Mutating a minibinder against the Culicoides protein CSON011531

The target, CSON011531: MSFKPDVHELVLAKTVDLVLERIETSCNADPNYQLTSRDLLELHSLLGVVTFRALEILDSSVIRYYTCENRAPIIWVEGIQNKPYLFYAGCNNCPCPSFKFNVKQHKTQFTCKHNLASRVAIALKKELIIEVSLPEYKKFLLQIEQSAEET

The starting binder, 90 residues long: DEEEEEEEEEIEFAFRFNLLILSLIRVVSKEDLSGVKEVVKEMKDFKKAAKEKNFELKTNEKERFSKLLKYLMKSASPELRKAIFKELNK

Computed backbone of the complex, before any changes:
């Protein structure tokens, strides 16, 4: 953990937000919108090969967006061997090994494919929104906390 | 305050570089001949300003930018490529 975020990381985060916002605006204007070569080049130029890995997730599985009243939404992304990865929407975090090693430890990646896939899905309105009861929401919170402790 | 000014300049240069990348991609992807002059001027201005202020891109940023430029030039139409080279040689 660092007291100050890296300036390049902060700037990169803002730039990625701009790209995703443009994609979302385009999608709102055209319900048949699909990612263009420009969208892919912008994301890949900023984020590298993780972009293509995130798109593979979007092509192969459905990203779930769990809501409960006014509480923070939880993202569910399919992982390896039917184990899901859960994290808060809007946070650059994920319990996957790539996030731990490449993002937090070695700082060679801004984010992982799971987190990026969730953000692209939301921009394209492709997430499956599921409202859950408070007890079910609390079970998800426990899973998120357990994943943080294991790392 | 000297440390704060240096950090602020680094933020500005990093953001300016990212915006330059997006502008280059837009001009080539949209075949925007009218935008060529402006984006090439900004590329030259950025390079000059970065050198004067000792701003350095990270190694991976330089590599990705170089690869992006090669791809964009291969992808550009002959007319767009000619316009870009003309502006670069001014």
């Amino acid at each position: 953990m660092s007291f100050k975020p890296d300036v390049h990381e902060l700037v990169l985060a803002k730039t990625v937000d701009l790209v995703l916002e443009r994609i979302e605006t385009s999608c709102n204007a055209d319900p048949n919108y699909q990612l263009t070569s420009r969208d892919l080049l912008e994301l890949h130029s900023l984020l590298g090969v993780v972009t293509f890995r995130a798109l593979e997730i979007l092509d192969s599985s459905v990203i779930r967006y769990y809501t409960c009243e006014n509480r923070a939404p939880i993202i569910w992304v399919e992982g390896i061997q039917n184990k899901p990865y859960l994290f808060y929407a809007g946070c650059n975090n994920c319990p996957c090994p790539s996030f731990k090693f490449n993002v937090k430890q070695h700082k060679t990646q801004f984010t992982c494919k799971h987190n990026l896939a969730s953000r692209v899905a939301i921009a394209l309105k492709k997430e499956l929104i599921i409202e859950v009861s408070l007890p079910e929401y609390k079970k998800f919170l426990l899973q998120i906390e357990q994943s943080a402790e294991e790392t | 305050d000297e440390e704060e000014e240096e950090e602020e300049e680094e933020i500005e240069f990093a953001f300016r570089f990212n915006l330059l990348i997006l502008s280059l991609i837009r001009v080539v992807s949209k075949e925007d001949l009218s935008g060529v002059k402006e984006v090439v001027k900004e590329m030259k201005d950025f390079k000059k300003a970065a050198k004067e202020k000792n701003f350095e891109l990270k190694t991976n940023e330089k590599e990705r930018f170089s690869k992006l430029l090669k791809y964009l030039m291969k992808s550009a139409s002959p007319e767009l490529r000619k316009a870009i080279f003309k502006e670069l040689n001014k």

The site is mostly helical. The target offers a nonpolar stretch that includes V7, V11, L18 and V19, with D6 and H8 at one end and T15 partway along, and a second stretch bearing R38, L41, E42, S45 and L46. The binder meets these with helix 1, helix 3 and a loop.

Every structure and binding outcome here is a computed prediction, and none comes from an experiment. Each mutant is made from, and compared with, the best design so far, which we call the parent.

1. Q: The binder's A14, in helix 1, rests against the target's V11. Would A14S be worth keeping? A: No, predicted binding declines. The mutant cannot be placed reliably on the target, so there are no new contacts to inspect. A hydroxyl is probably unwelcome beside valine, which offers it no hydrogen bond.

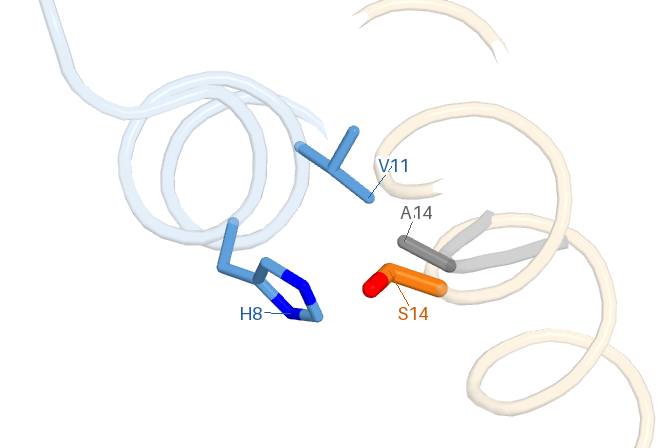
A14S overlaid on the parent's pose, with the old side chain in gray, the new one in orange and the target's H8 and V11 in blue. These views use one predicted model apiece and draw its polar contacts as dashes; a bond that most other predictions lack is treated as absent in the text.

2. Q: N18, in binder helix 1, hydrogen-bonds to the target's T15 and lies against T15 and L46. True or false: with N18V, the binder is predicted to bind less well than the parent. A: True, modelled binding weakens. How the mutant sits is uncertain. Valine is similar in size to asparagine, but its side chain cannot hydrogen-bond, which may account for the loss.

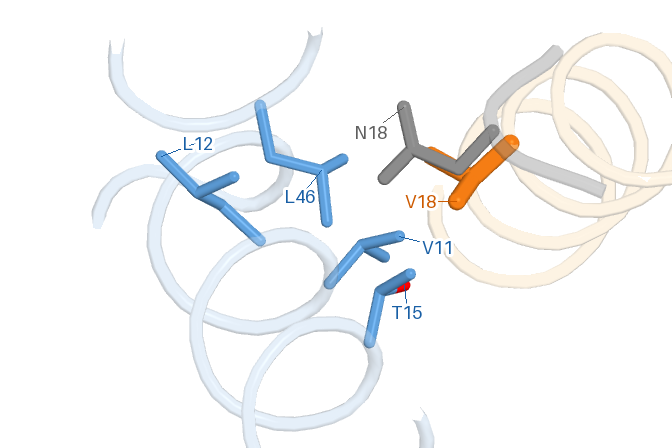
N18V with the target's V11, L12, T15 and L46.

3. Q: L68, in binder helix 3, only grazes the target's S45. Does L68F reduce the binder's predicted hold? A: Yes, the computed hold is reduced, and no dependable arrangement emerges. So faint a contact explains little, though the larger ring may crowd its surroundings.

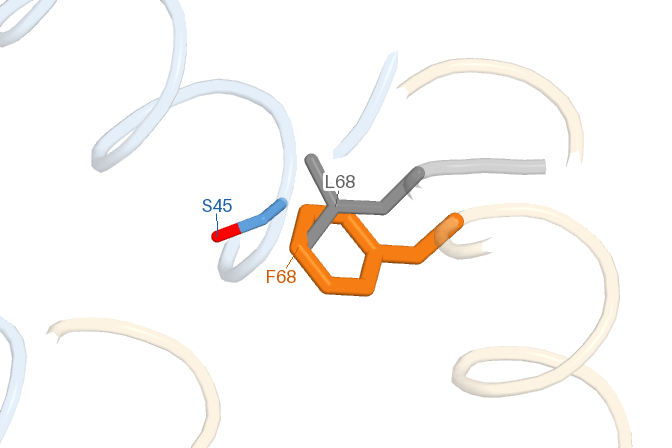
L68F with the target's S45.

4. Q: Return to the binder's N18, between the target's T15 and L46. What is N18D likely to do to binding? A: Diminish it, the prediction says, leaving the new contacts unresolved. Aspartate keeps the shape but loses the amide's hydrogen-bond donor and adds a charge, which is probably costly to bury here.

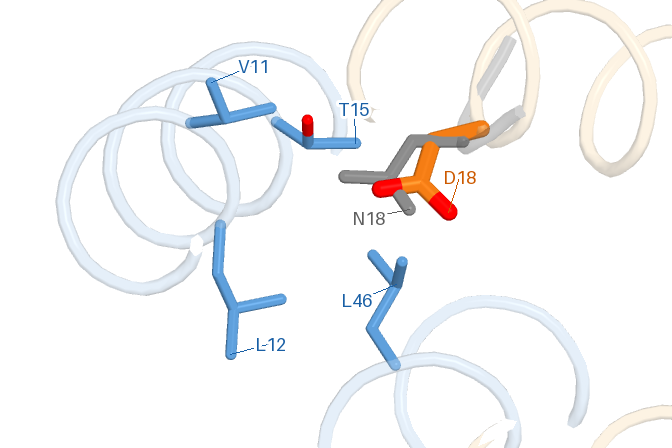
N18D on the parent's pose, with the target's V11, L12, T15 and L46.

5. Q: L22, in binder helix 1, touches the target's V19 and E42. Is predicted binding better after L22H, or not? A: It is worse. The mutant has no well-defined placement, but a polar ring is plausibly a poorer partner for V19 than leucine is.

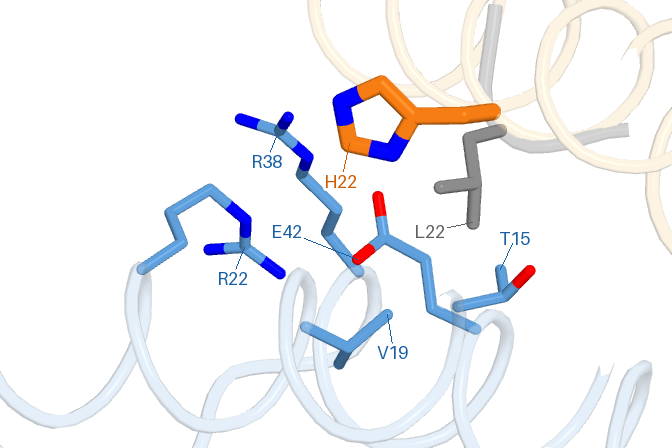
L22H on the parent's pose, with the target's T15, V19, R22, R38 and E42.

6. Q: If we introduce L22Y at that same contact with the target's V19 and E42, should we expect improvement? A: No, expect a decline. Again the bound arrangement is unclear. Tyrosine has ample nonpolar surface, so its bulk, flat shape or hydroxyl may be the difficulty.

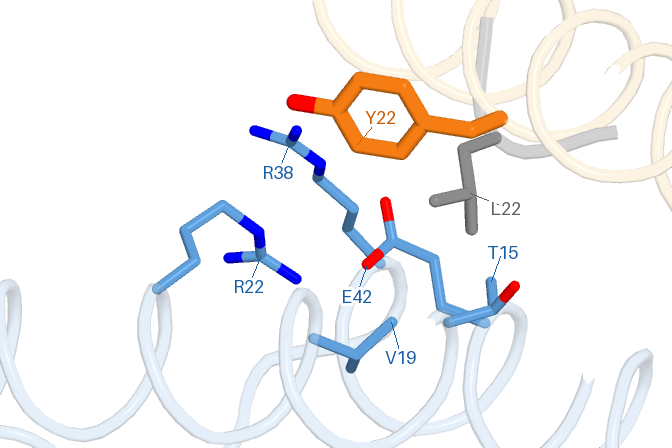
L22Y on the parent's pose, with the target's T15, V19, R22, R38 and E42.

7. Q: E10, in binder helix 1, hydrogen-bonds to the target's H8. Would the charge reversal E10K be worth adopting? A: Not especially; predicted binding barely changes, and the parent stays. K10 gives up the bond and just brushes the target's V7. This suggests that the bond contributes little in this parent, as is common where water can substitute for a polar partner.

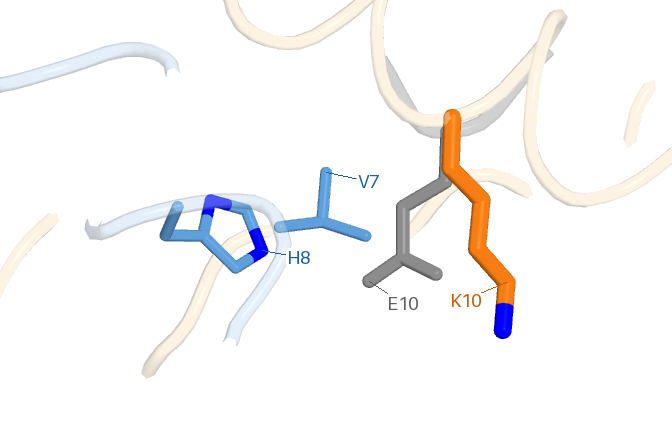
E10K with the target's V7 and H8.

8. Q: L22K puts a positive charge where the binder's leucine meets the target's V19 and E42. True or false: predicted binding falls below the parent's. A: True, it is expected to bind less well. One could imagine a salt bridge to E42, but no trustworthy structure supports it. As with histidine and tyrosine, losing leucine's fit against V19 is a likely cost.

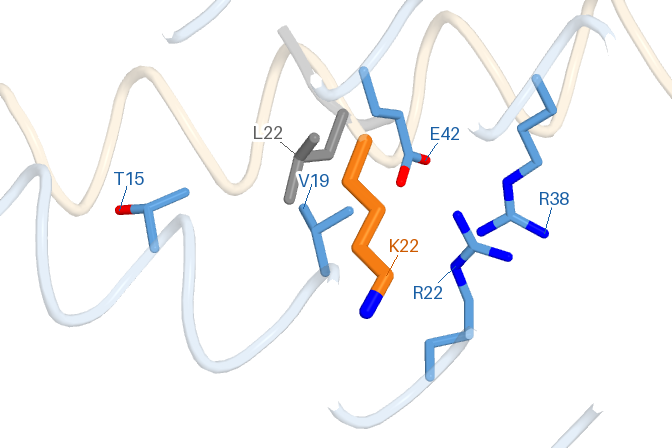
L22K on the parent's pose, with the target's T15, V19, R22, R38 and E42.

9. Q: S29, in binder helix 1, lies against the target's R38. Does S29T loosen the predicted hold? A: No, the modelled hold becomes firmer, and this mutant is the new parent. T29 still meets R38, while elsewhere the binder's E10 loses its hydrogen bond to the target's H8. The added methyl may fit better along the arginine, though the contacts alone do not explain the gain.

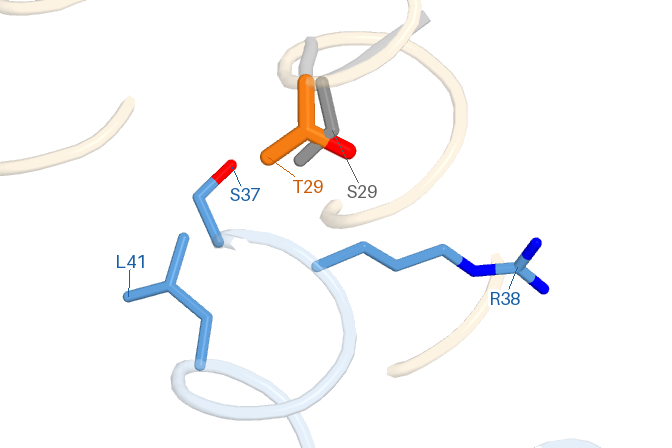
S29T with the target's S37, R38 and L41.

10. Q: In the parent, now carrying T29, I11 of helix 1 presses on the target's V7. What is I11E likely to do? A: Likely diminish binding, and the predicted drop is large. No credible complex results. Glutamate presumably removes a hydrophobic contact and also puts a charge against a nonpolar surface.

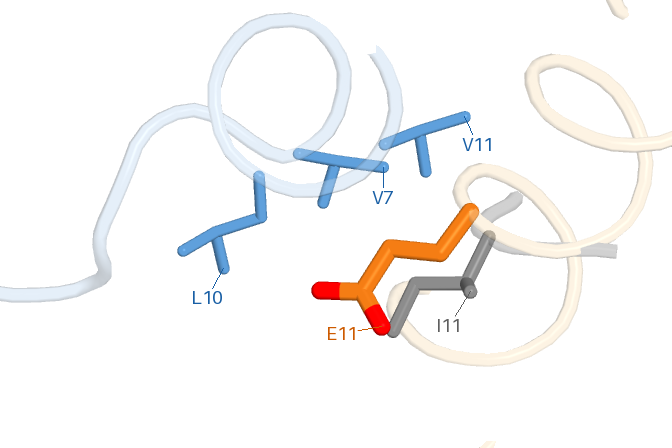
I11E on the parent's pose, with the target's V7, L10 and V11.

11. Q: I11T keeps a branched, uncharged side chain where isoleucine meets the target's V7. Is predicted binding better, or not? A: It is far worse, with the placement again in doubt. Threonine is smaller and more polar than isoleucine. Together, the two mutants suggest that position 11 needs a substantial nonpolar side chain.

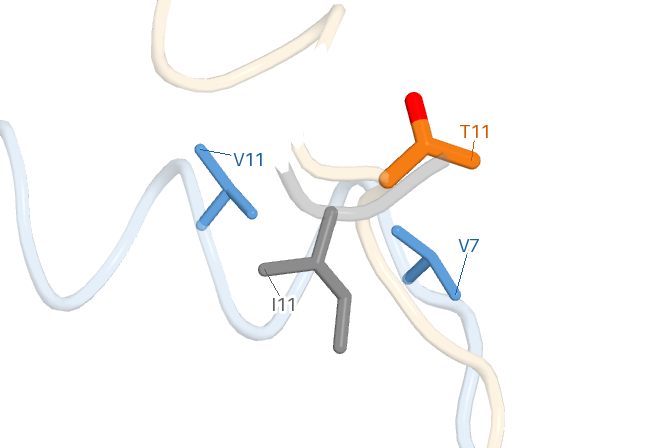
I11T on the parent's pose, with the target's V7 and V11.

12. Q: F55, in the binder's loop, leans on the target's H8. Should we expect F55D to improve the binder? A: No, expect a steep decline. The new contacts cannot be read with confidence. A small, charged side chain may lose the packing against H8, or unsettle the loop that also carries the binder's K58.

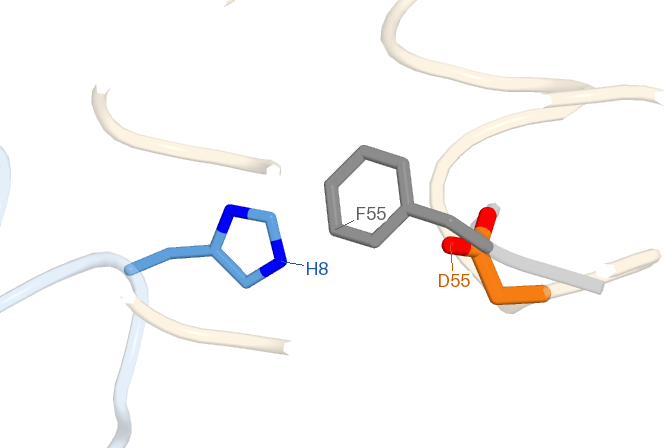
F55D on the parent's pose, with the target's H8.

13. Q: In the T29 parent, the binder's N18 still touches and hydrogen-bonds to the target's T15. Would N18D be worth keeping in this background? A: No, predicted binding falls sharply, and no reliable fit is found. Aspartate has now lost in two parents and valine in one, which points to a need for the neutral amide.

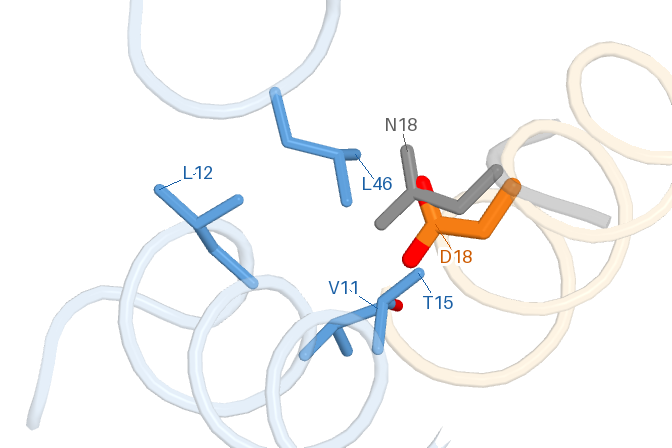
N18D on the T29 parent's pose, with the target's V11, L12, T15 and L46.

14. Q: A14L enlarges the helix 1 side chain that rests on the target's V11. True or false: the mutant is predicted to bind less well than the parent. A: False; computed binding is far better, and it becomes the parent, keeping T29. L14 reaches the target's V7 and H8 as well as V11. Elsewhere in the binder, E7 picks up packing against V7, E10 regains its hydrogen bond to H8, and F55 loses its packing on H8. Leucine probably fills space that alanine leaves open. With the serine result, this argues for nonpolar bulk here.

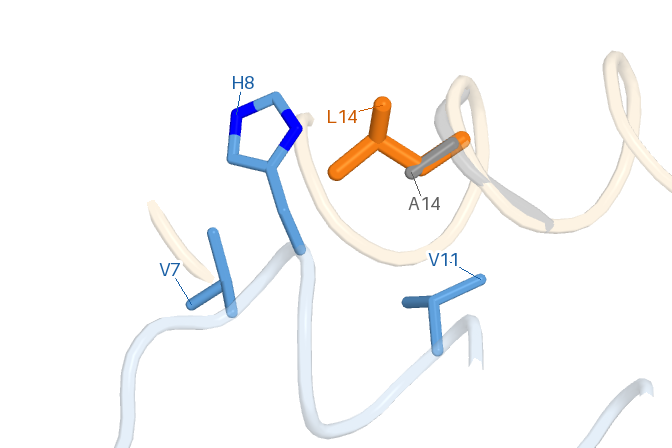
A14L with the target's V7, H8 and V11.

15. Q: K58, in the binder's loop, forms a salt bridge with the target's D6 and lies against H8. Does K58R reduce the predicted hold? A: No, the computed hold is firmer, and R58 is kept alongside L14 and T29. Arginine makes the same contacts, so they do not explain the difference. Its broad, flat charged group may pair better with D6 or lie better against the H8 ring.

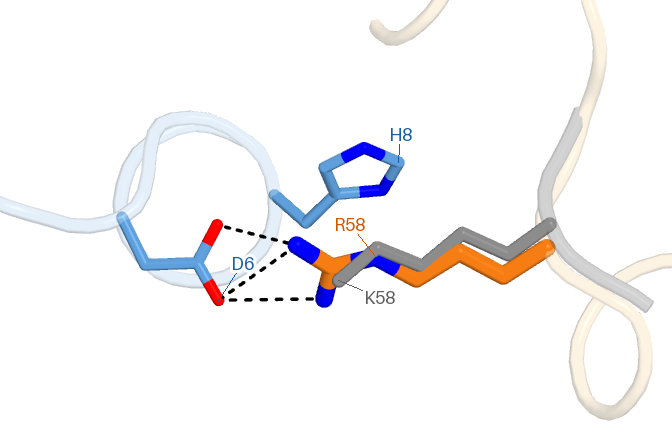
K58R with the target's D6 and H8.

The best design combines A14L, S29T and K58R. It is predicted to bind far better than the starting binder, and its interface is modelled with confidence.

Its sequence: DEEEEEEEEEIEFLFRFNLLILSLIRVVTKEDLSGVKEVVKEMKDFKKAAKEKNFELRTNEKERFSKLLKYLMKSASPELRKAIFKELNK

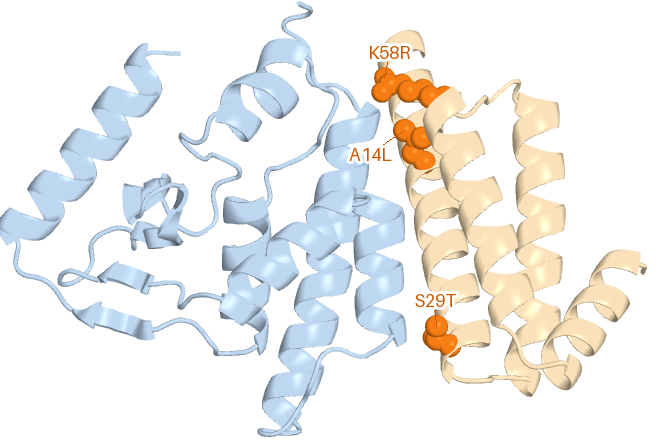
The whole final complex, with the target in pale blue, the binder in pale orange and the side chains changed by A14L, S29T and K58R as orange spheres.

What, then, does this target want? The predictions favor a nonpolar face on binder helix 1, with I11, L14 and F15 covering the target's V7, V11 and L18. Leucine at 14 brings the largest predicted gain. Farther along, they favor asparagine at 18 to hydrogen-bond with the target's T15, leucine at 22 against V19 and E42, and threonine over serine at 29 beside R38.

In the binder's loop, they favor arginine at 58 for the target's D6 and H8. They also prefer phenylalanine to aspartate at 55, although that comparison precedes L14 and the loss of F55's contact. The binder's F15, I25, E61, R64 and Y71 are among the interface residues never mutated, so their preferences remain open.

The predictions argue against the small polar or acidic replacements tried at binder positions 11 and 14, valine or aspartate at 18, histidine, tyrosine or lysine at 22, and phenylalanine at 68. Position 10 tolerates a charge reversal, at least in the starting design. Each favored mutation keeps the chemical character of an existing contact and offers the target a larger side chain.